# A nanobody against a Psychrobacillus cupin

A tyrosine on one of the target's strands marked the site, with several nanobody side chains gathered around it and acidic residues nearby. The target was a cupin domain-containing protein from Psychrobacillus, possibly just one domain of it. All structures and binding outcomes here were computed, not measured.

Target: MEYELLSPSSGKQMSFFKMIVSPGDGTEDPLMFHGGEECGFMLVGSLRLEIEGEVYFIDEGDSIYFDSSLPHRFTNDGDTNAVAVWTMTHSF

Starting nanobody: DVQLQASGGGSVQAGGSLRLSCVASQNIDSFNYMGWYRQVPGSQRERVALIGKRVIFYAGSVEGRFTISRDNAKNSIYLQMNNLKPEDSAVYYCRAKGSGDYWGQGTQVTVSS

Co-folded model of the target and the binder:
Amino acid sequence: MEYELLSPSSGKQMSFFKMIVSPGDGTEDPLMFHGGEECGFMLVGSLRLEIEGEVYFIDEGDSIYFDSSLPHRFTNDGDTNAVAVWTMTHSF
Amino acid sequence: DVQLQASGGGSVQAGGSLRLSCVASQNIDSFNYMGWYRQVPGSQRERVALIGKRVIFYAGSVEGRFTISRDNAKNSIYLQMNNLKPEDSAVYYCRAKGSGDYWGQGTQVTVSS
């Protein structure tokens, strides 16, 4: 999984980045959660996003917002790269 | 026995706006999420927008034009549809998903060019 930072590298409460997720890749951790909010937009491919036990498939052109304190993880269950732009806030 | 009553459909010209409403027969906090789907005859039902307590989803085809919201006190969700296009014409269905999976009867939206 690869990240390209699109926002300033320091002094900001938000990150904005492009991520590239290879087939079968994603967050391998137990369910993640942290303070803040996340918003994602799919450019290419699809992601399987699990948030608080519910599964959302985010296809090309779709957007999703969620509270990052909810347990979550994502994977690329497809056979091609998934590319998304993502933003998150850094604290609570 | 959950009932969902959708309303607010109608006919408008392209560029116009409509607001859909869906009222649930029980407290909507009991669902993981609610949302709107739409269907044109001969096609599969497609996701439009979903809303949970702290999750919001939009399909790419409506991004930036539609806004989903919820009002717990009224057991309701809404879909504000702005800058409507002819391709938005469909029957719009309300859905509530939790331990069960429930659908409303639908409301027709027709957008003329």

Numbering ran sequentially along each chain, without an antibody scheme. That tyrosine was target Y56, contacted by binder Y33, L50 and V55. The binder's CDR2 ran alongside a target strand, with backbone hydrogen bonds from binder R54, I56, Y58 and G60 to target D67, Y65, S63 and G61, respectively. Each trial made substitutions in the binder and was compared with the baseline, the best design so far, initially the starting nanobody.

## The CDR2 strand and the CDR3 loop

In trial 1, introducing R54Q into the baseline weakened predicted binding. The arginine had packed against target D67 and L70 and formed a salt bridge with D67. Glutamine lacks the charge for that bridge, a plausible cost, although the variant could not be placed reliably on the target.

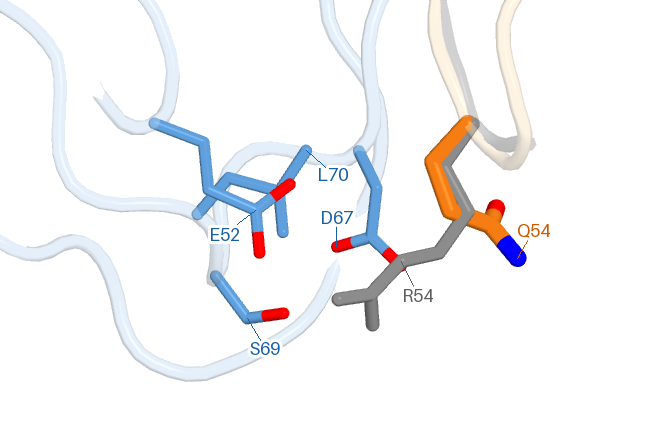
R54Q near target D67 and L70, with the old side chain gray, the new one orange and target residues blue. Here and below, any dashes link polar atoms that lie close in one sampled model; a bond that most other predictions lack is treated as absent in the text.

Trial 2 introduced V55L and I56K, which decreased predicted affinity. Binder V55 had sat against target I51, Y56 and I64, and binder I56 against target Y65. Leucine might have crowded the former group, or lysine suited the aromatic ring poorly, but the new contacts were uncertain and the effects inseparable.

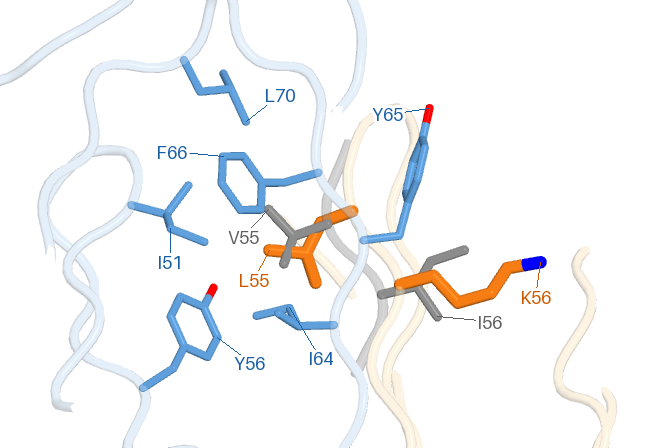
V55L and I56K with target I51, Y56, I64 and Y65.

Trial 3's variant, L50E with V55Y, might well bind far less tightly than the baseline, by prediction. Both original side chains had touched target Y56. No dependable arrangement emerged, but a charge and a bulky ring may each have disturbed this nonpolar contact.

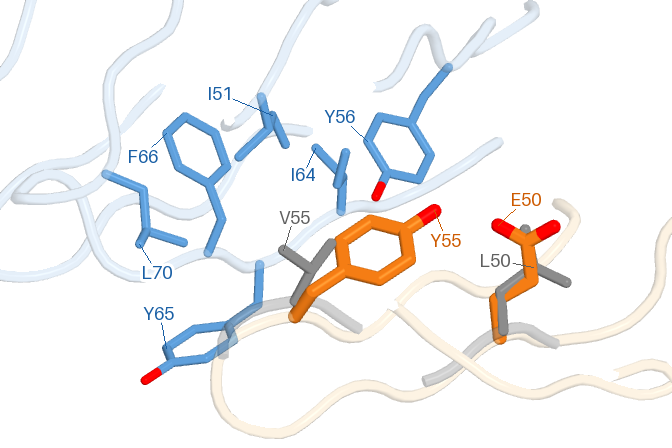
L50E and V55Y around target I51, Y56 and I64.

In trial 4, there was reason to expect that G100F made binding neither stronger nor weaker. Neither glycine nor phenylalanine at this CDR3 position touched the target consistently, so the ring apparently had nothing to rest on. Binder Y33 gained packing against target E54, but the substitution was not kept.

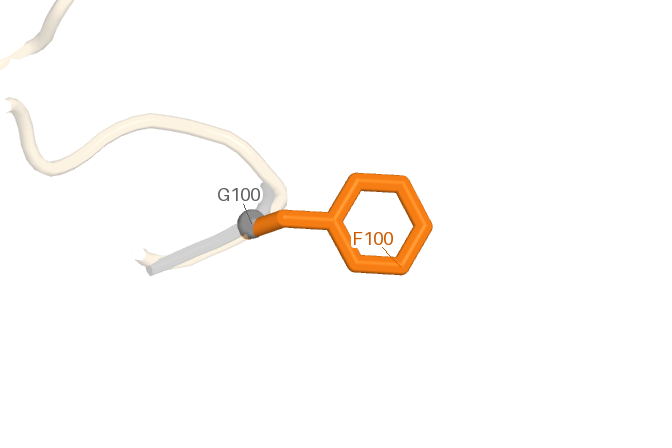
G100F, with no target residue close enough to draw.

## Around target Y56 and I64

On the prediction for trial 5, L50Y with R54F would make binding weaker. The pair enlarged the side chain against target Y56 and removed the charge that had paired with target D67. Either could have been responsible, and the variant's position on the target was unresolved.

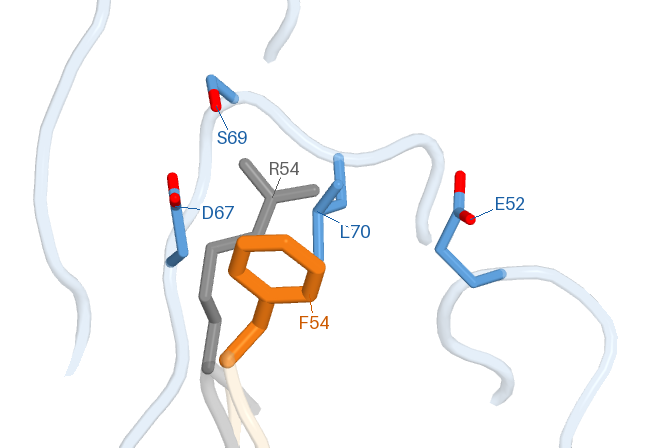
R54F beside target D67 and L70.

Introduced in trial 6, V55I was a predicted setback for binding. Isoleucine keeps valine's branching and nonpolar character, adding only one carbon. Its contacts could not be established, but the result suggested little spare room among target I51, Y56 and I64.

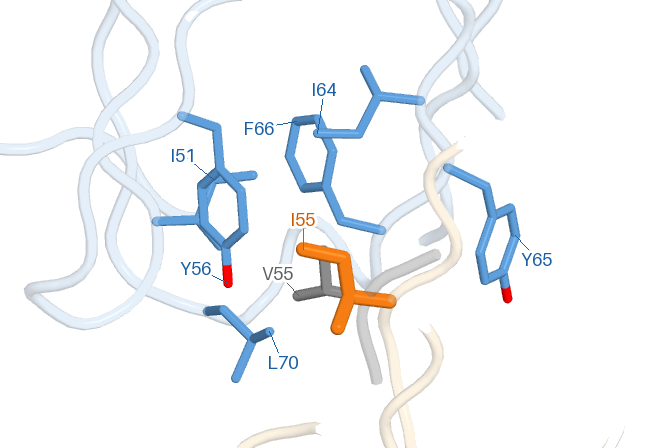
V55I among target I51, Y56 and I64.

When V55Q entered the baseline in trial 7, predicted binding was greatly weakened. Glutamine is longer than valine, and its amide needs hydrogen-bond partners that the same hydrophobic patch probably could not supply. The model offered no trustworthy geometry to check this.

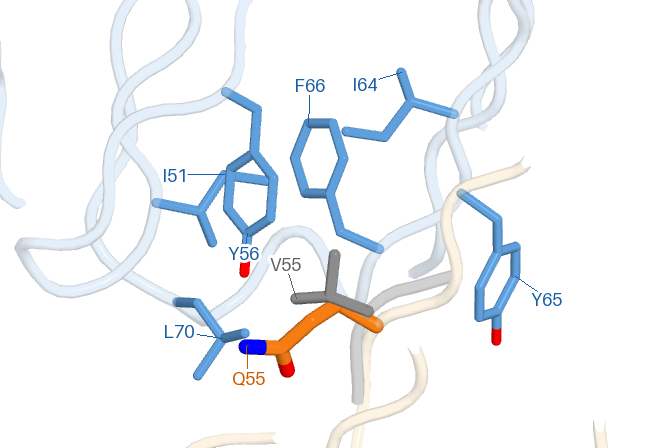
V55Q facing target I51, Y56 and I64.

Introducing V55A and F57L in trial 8 left predicted affinity essentially unchanged. Alanine kept valine's contact with target Y56 and touched F66, but lost I51 and I64. Leucine packed against target I58 and I64, whereas phenylalanine had lain against D62. Binder E63 gained packing with target F41 and S63, while binder K97 lost its salt bridge to target E54. Gains and losses may have cancelled, and the baseline stood.

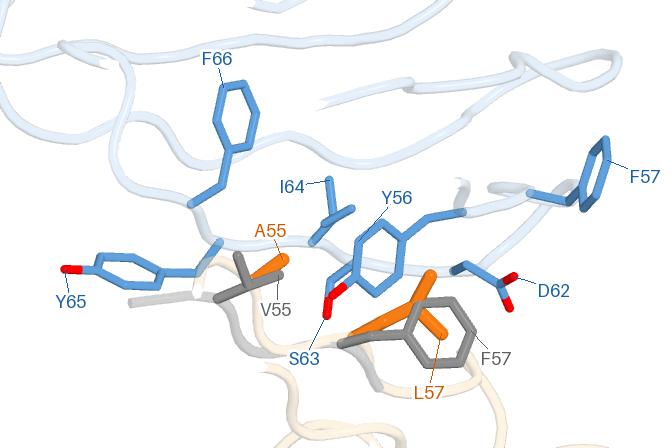
V55A and F57L with target Y56, D62, I64 and F66.

## CDR2 from target G61 to L70

Taken alone, trial 9's A59H variant was predicted to bind much less tightly than the baseline. Alanine had only grazed target G61 and D62, right beside the backbone hydrogen bonds of binder G60. A ring might have pushed the chains apart there, though its placement remained uncertain.

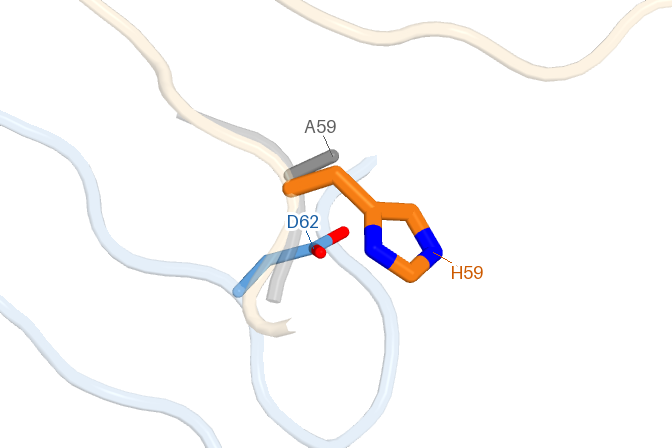
A59H next to target D62.

In trial 10, there was reason to expect that R54Y with F57R made binding far weaker. Tyrosine could not reproduce the salt bridge to target D67. The new arginine might have paired with target D62, but also brought charge near a hydrophobic patch. No convincing complex emerged to distinguish these effects.

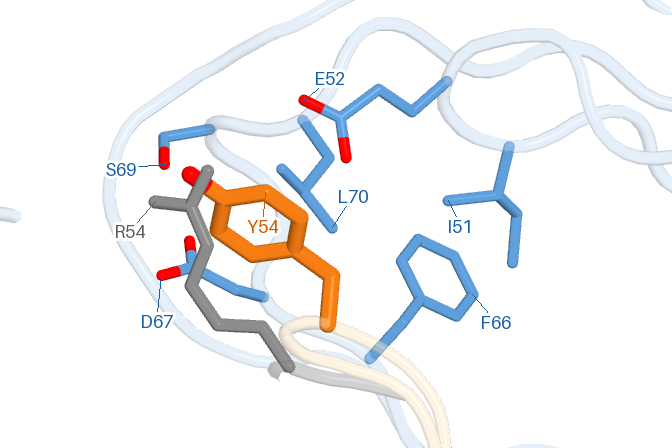
R54Y near target D67 and L70, with the variant laid onto the earlier design's pose.

On the prediction for trial 11, F57E would make binding much weaker. It put a carboxylate where phenylalanine had packed against target D62. Repulsion between the acids and the loss of nonpolar surface were both plausible, although glutamate's contacts were undetermined.

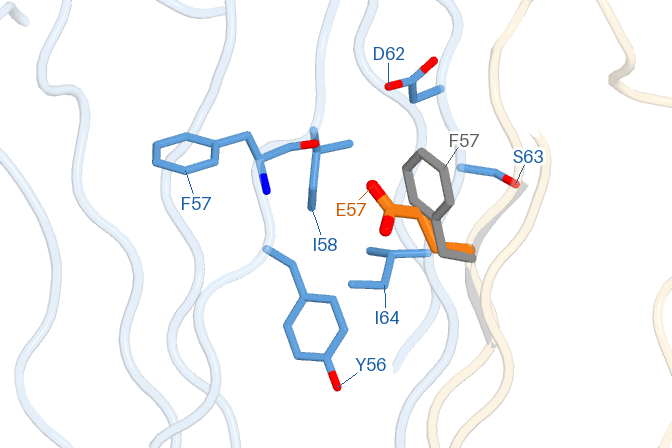
F57E near target I58, D62 and I64.

Introduced in trial 12, A59I was a setback for predicted binding. This variant also lacked a reliable bound structure. With both isoleucine and histidine faring worse than alanine, space beside target G61 and D62 appeared limited.

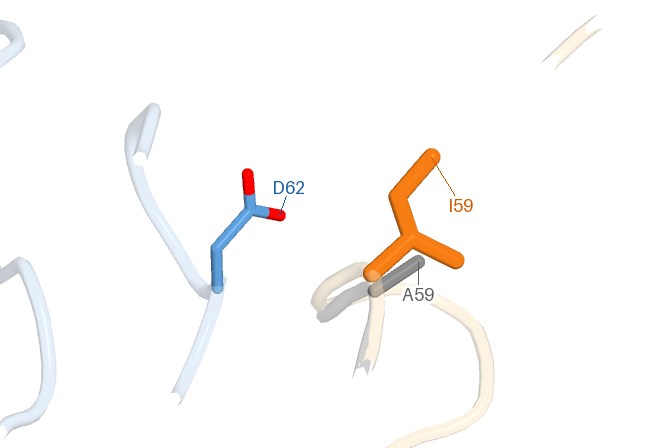
A59I next to target D62.

When L50M was introduced in trial 13, modelled binding fell sharply. Methionine is also hydrophobic, but unbranched and more flexible, so leucine's shape may have mattered against target Y56. With the new pose uncertain, the contacts did not explain so large a loss.

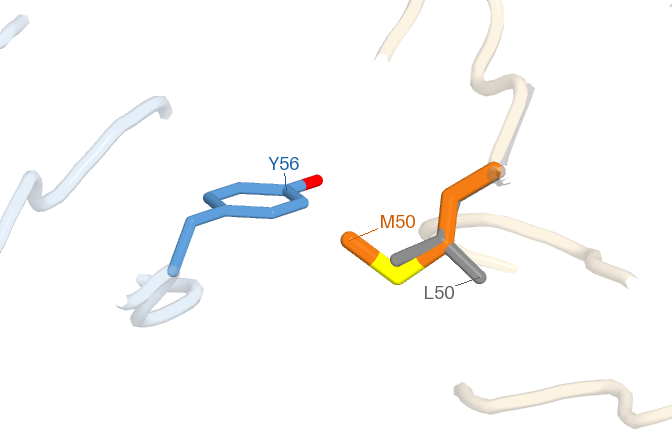
L50M beside target Y56.

Introducing V55E in trial 14 greatly decreased predicted affinity. Burying a charge against target I51, Y56 and I64 would mean shedding water with little compensation. This remained an inference, since the variant did not settle into a credible position.

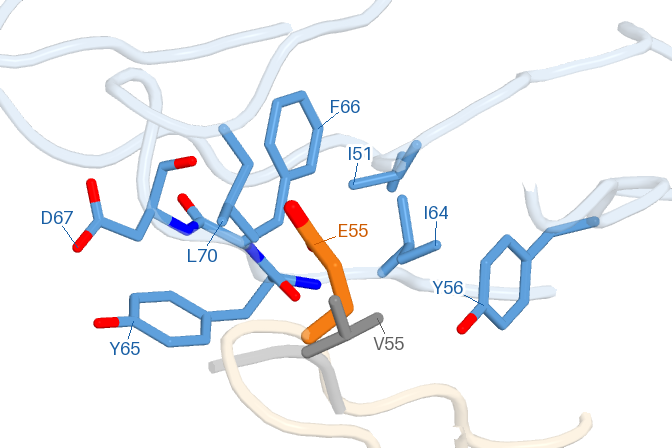
V55E among target I51, Y56 and I64, with the variant laid onto the earlier design's pose.

## The middle of the paired strands

Taken alone, trial 15's F57L variant might well bind more tightly than the baseline, according to the model. Leucine traded phenylalanine's contact with target D62 for packing against I64, probably a better nonpolar match. Binder V55 gained contact with target F66 and binder Y33 with target E54, while binder E63 lost its hydrogen bond to target S63. In hindsight, V55A had probably offset this benefit in trial 8. F57L joined the baseline.

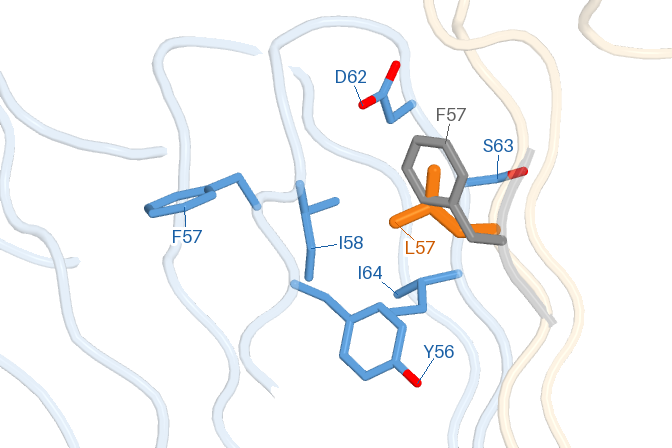
F57L with target I58, D62 and I64.

In trial 16, there was reason to expect that I56W made binding stronger. Tryptophan kept isoleucine's backbone hydrogen bond and packing with target Y65, presumably offering that ring a broader surface. Binder L57 also gained contacts with target Y56 and I58. I56W was carried forward.

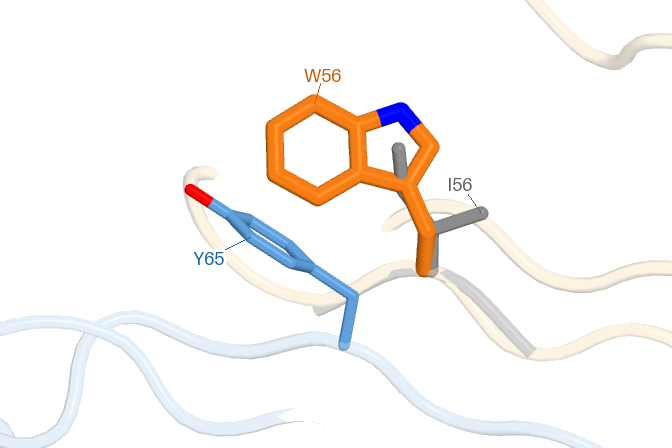
I56W against target Y65.

On the prediction for trial 17, L57I with Y58Q would make binding stronger. Isoleucine kept leucine's contacts with target Y56, I58 and I64, and glutamine kept tyrosine's backbone hydrogen bond to target S63. Binder W56 gained packing against target S63 and I64, while binder N32 lost its contacts with target E54 and binder R47 its salt bridge to target D59. Closer packing along the strand may have outweighed these losses, but neither substitution could be credited alone. Both entered the baseline.

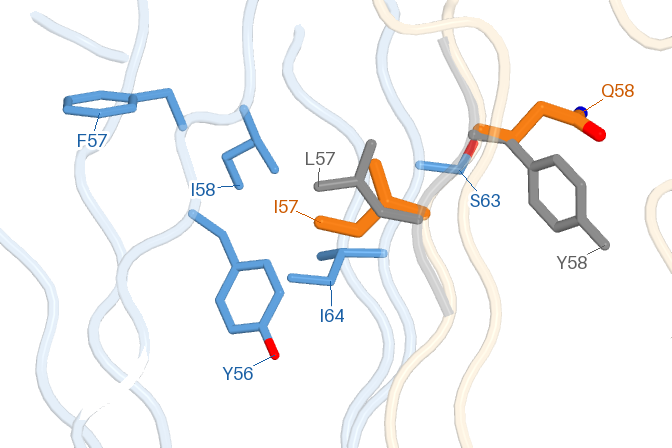
L57I and Y58Q with target Y56, I58, S63 and I64.

## CDR3 and target E54

Introduced in trial 18, K97R was a neutral change for predicted binding. Both side chains packed against target E54 and formed a salt bridge with it, suggesting that either positive group served. The baseline kept lysine.

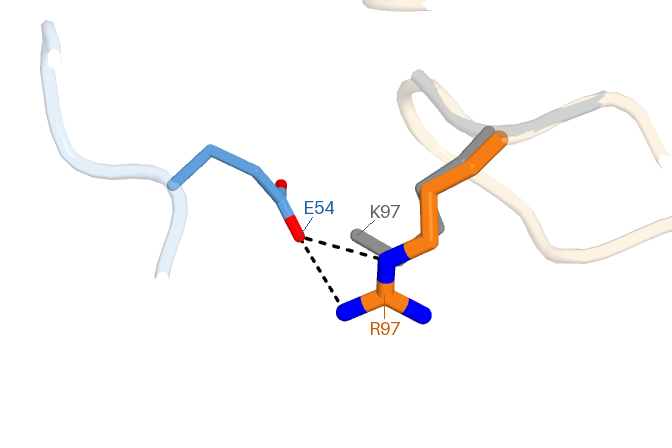
K97R beside target E54.

## The whole interface

The best design came from trial 17 and differed from the start by I56W, F57I and Y58Q. It was predicted to bind far better than the starting nanobody, with a confidently modelled interface.

Final nanobody: DVQLQASGGGSVQAGGSLRLSCVASQNIDSFNYMGWYRQVPGSQRERVALIGKRVWIQAGSVEGRFTISRDNAKNSIYLQMNNLKPEDSAVYYCRAKGSGDYWGQGTQVTVSS

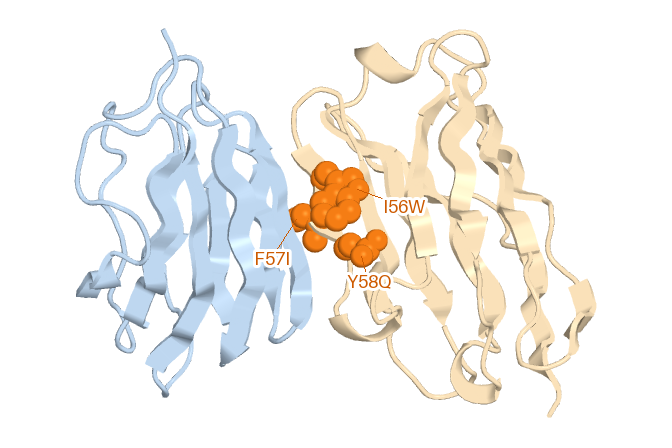
The final complex, with the target pale blue, the binder pale orange and side chains that differ from the start as orange spheres.

For this target, the predictions favored a CDR2 strand hydrogen-bonded through its backbone to target G61, S63, Y65 and D67. Along it, they favored tryptophan at binder position 56 against target Y65, and a branched aliphatic residue at 57 against target Y56, I58 and I64, with isoleucine and Q58 tested only together. Binder L50 and V55 were best left unchanged against target Y56, which binder Y33 also contacted.

Around that core, the preferred design kept positive charges: binder R54 for target D67, binder R47 for target D62, and lysine at 97, where arginine did as well, for target E54. The predictions argued against larger or polar residues at binder position 55, charge at 57, bulk at 59, and replacing L50 or R54, and they showed no benefit from a ring at 100.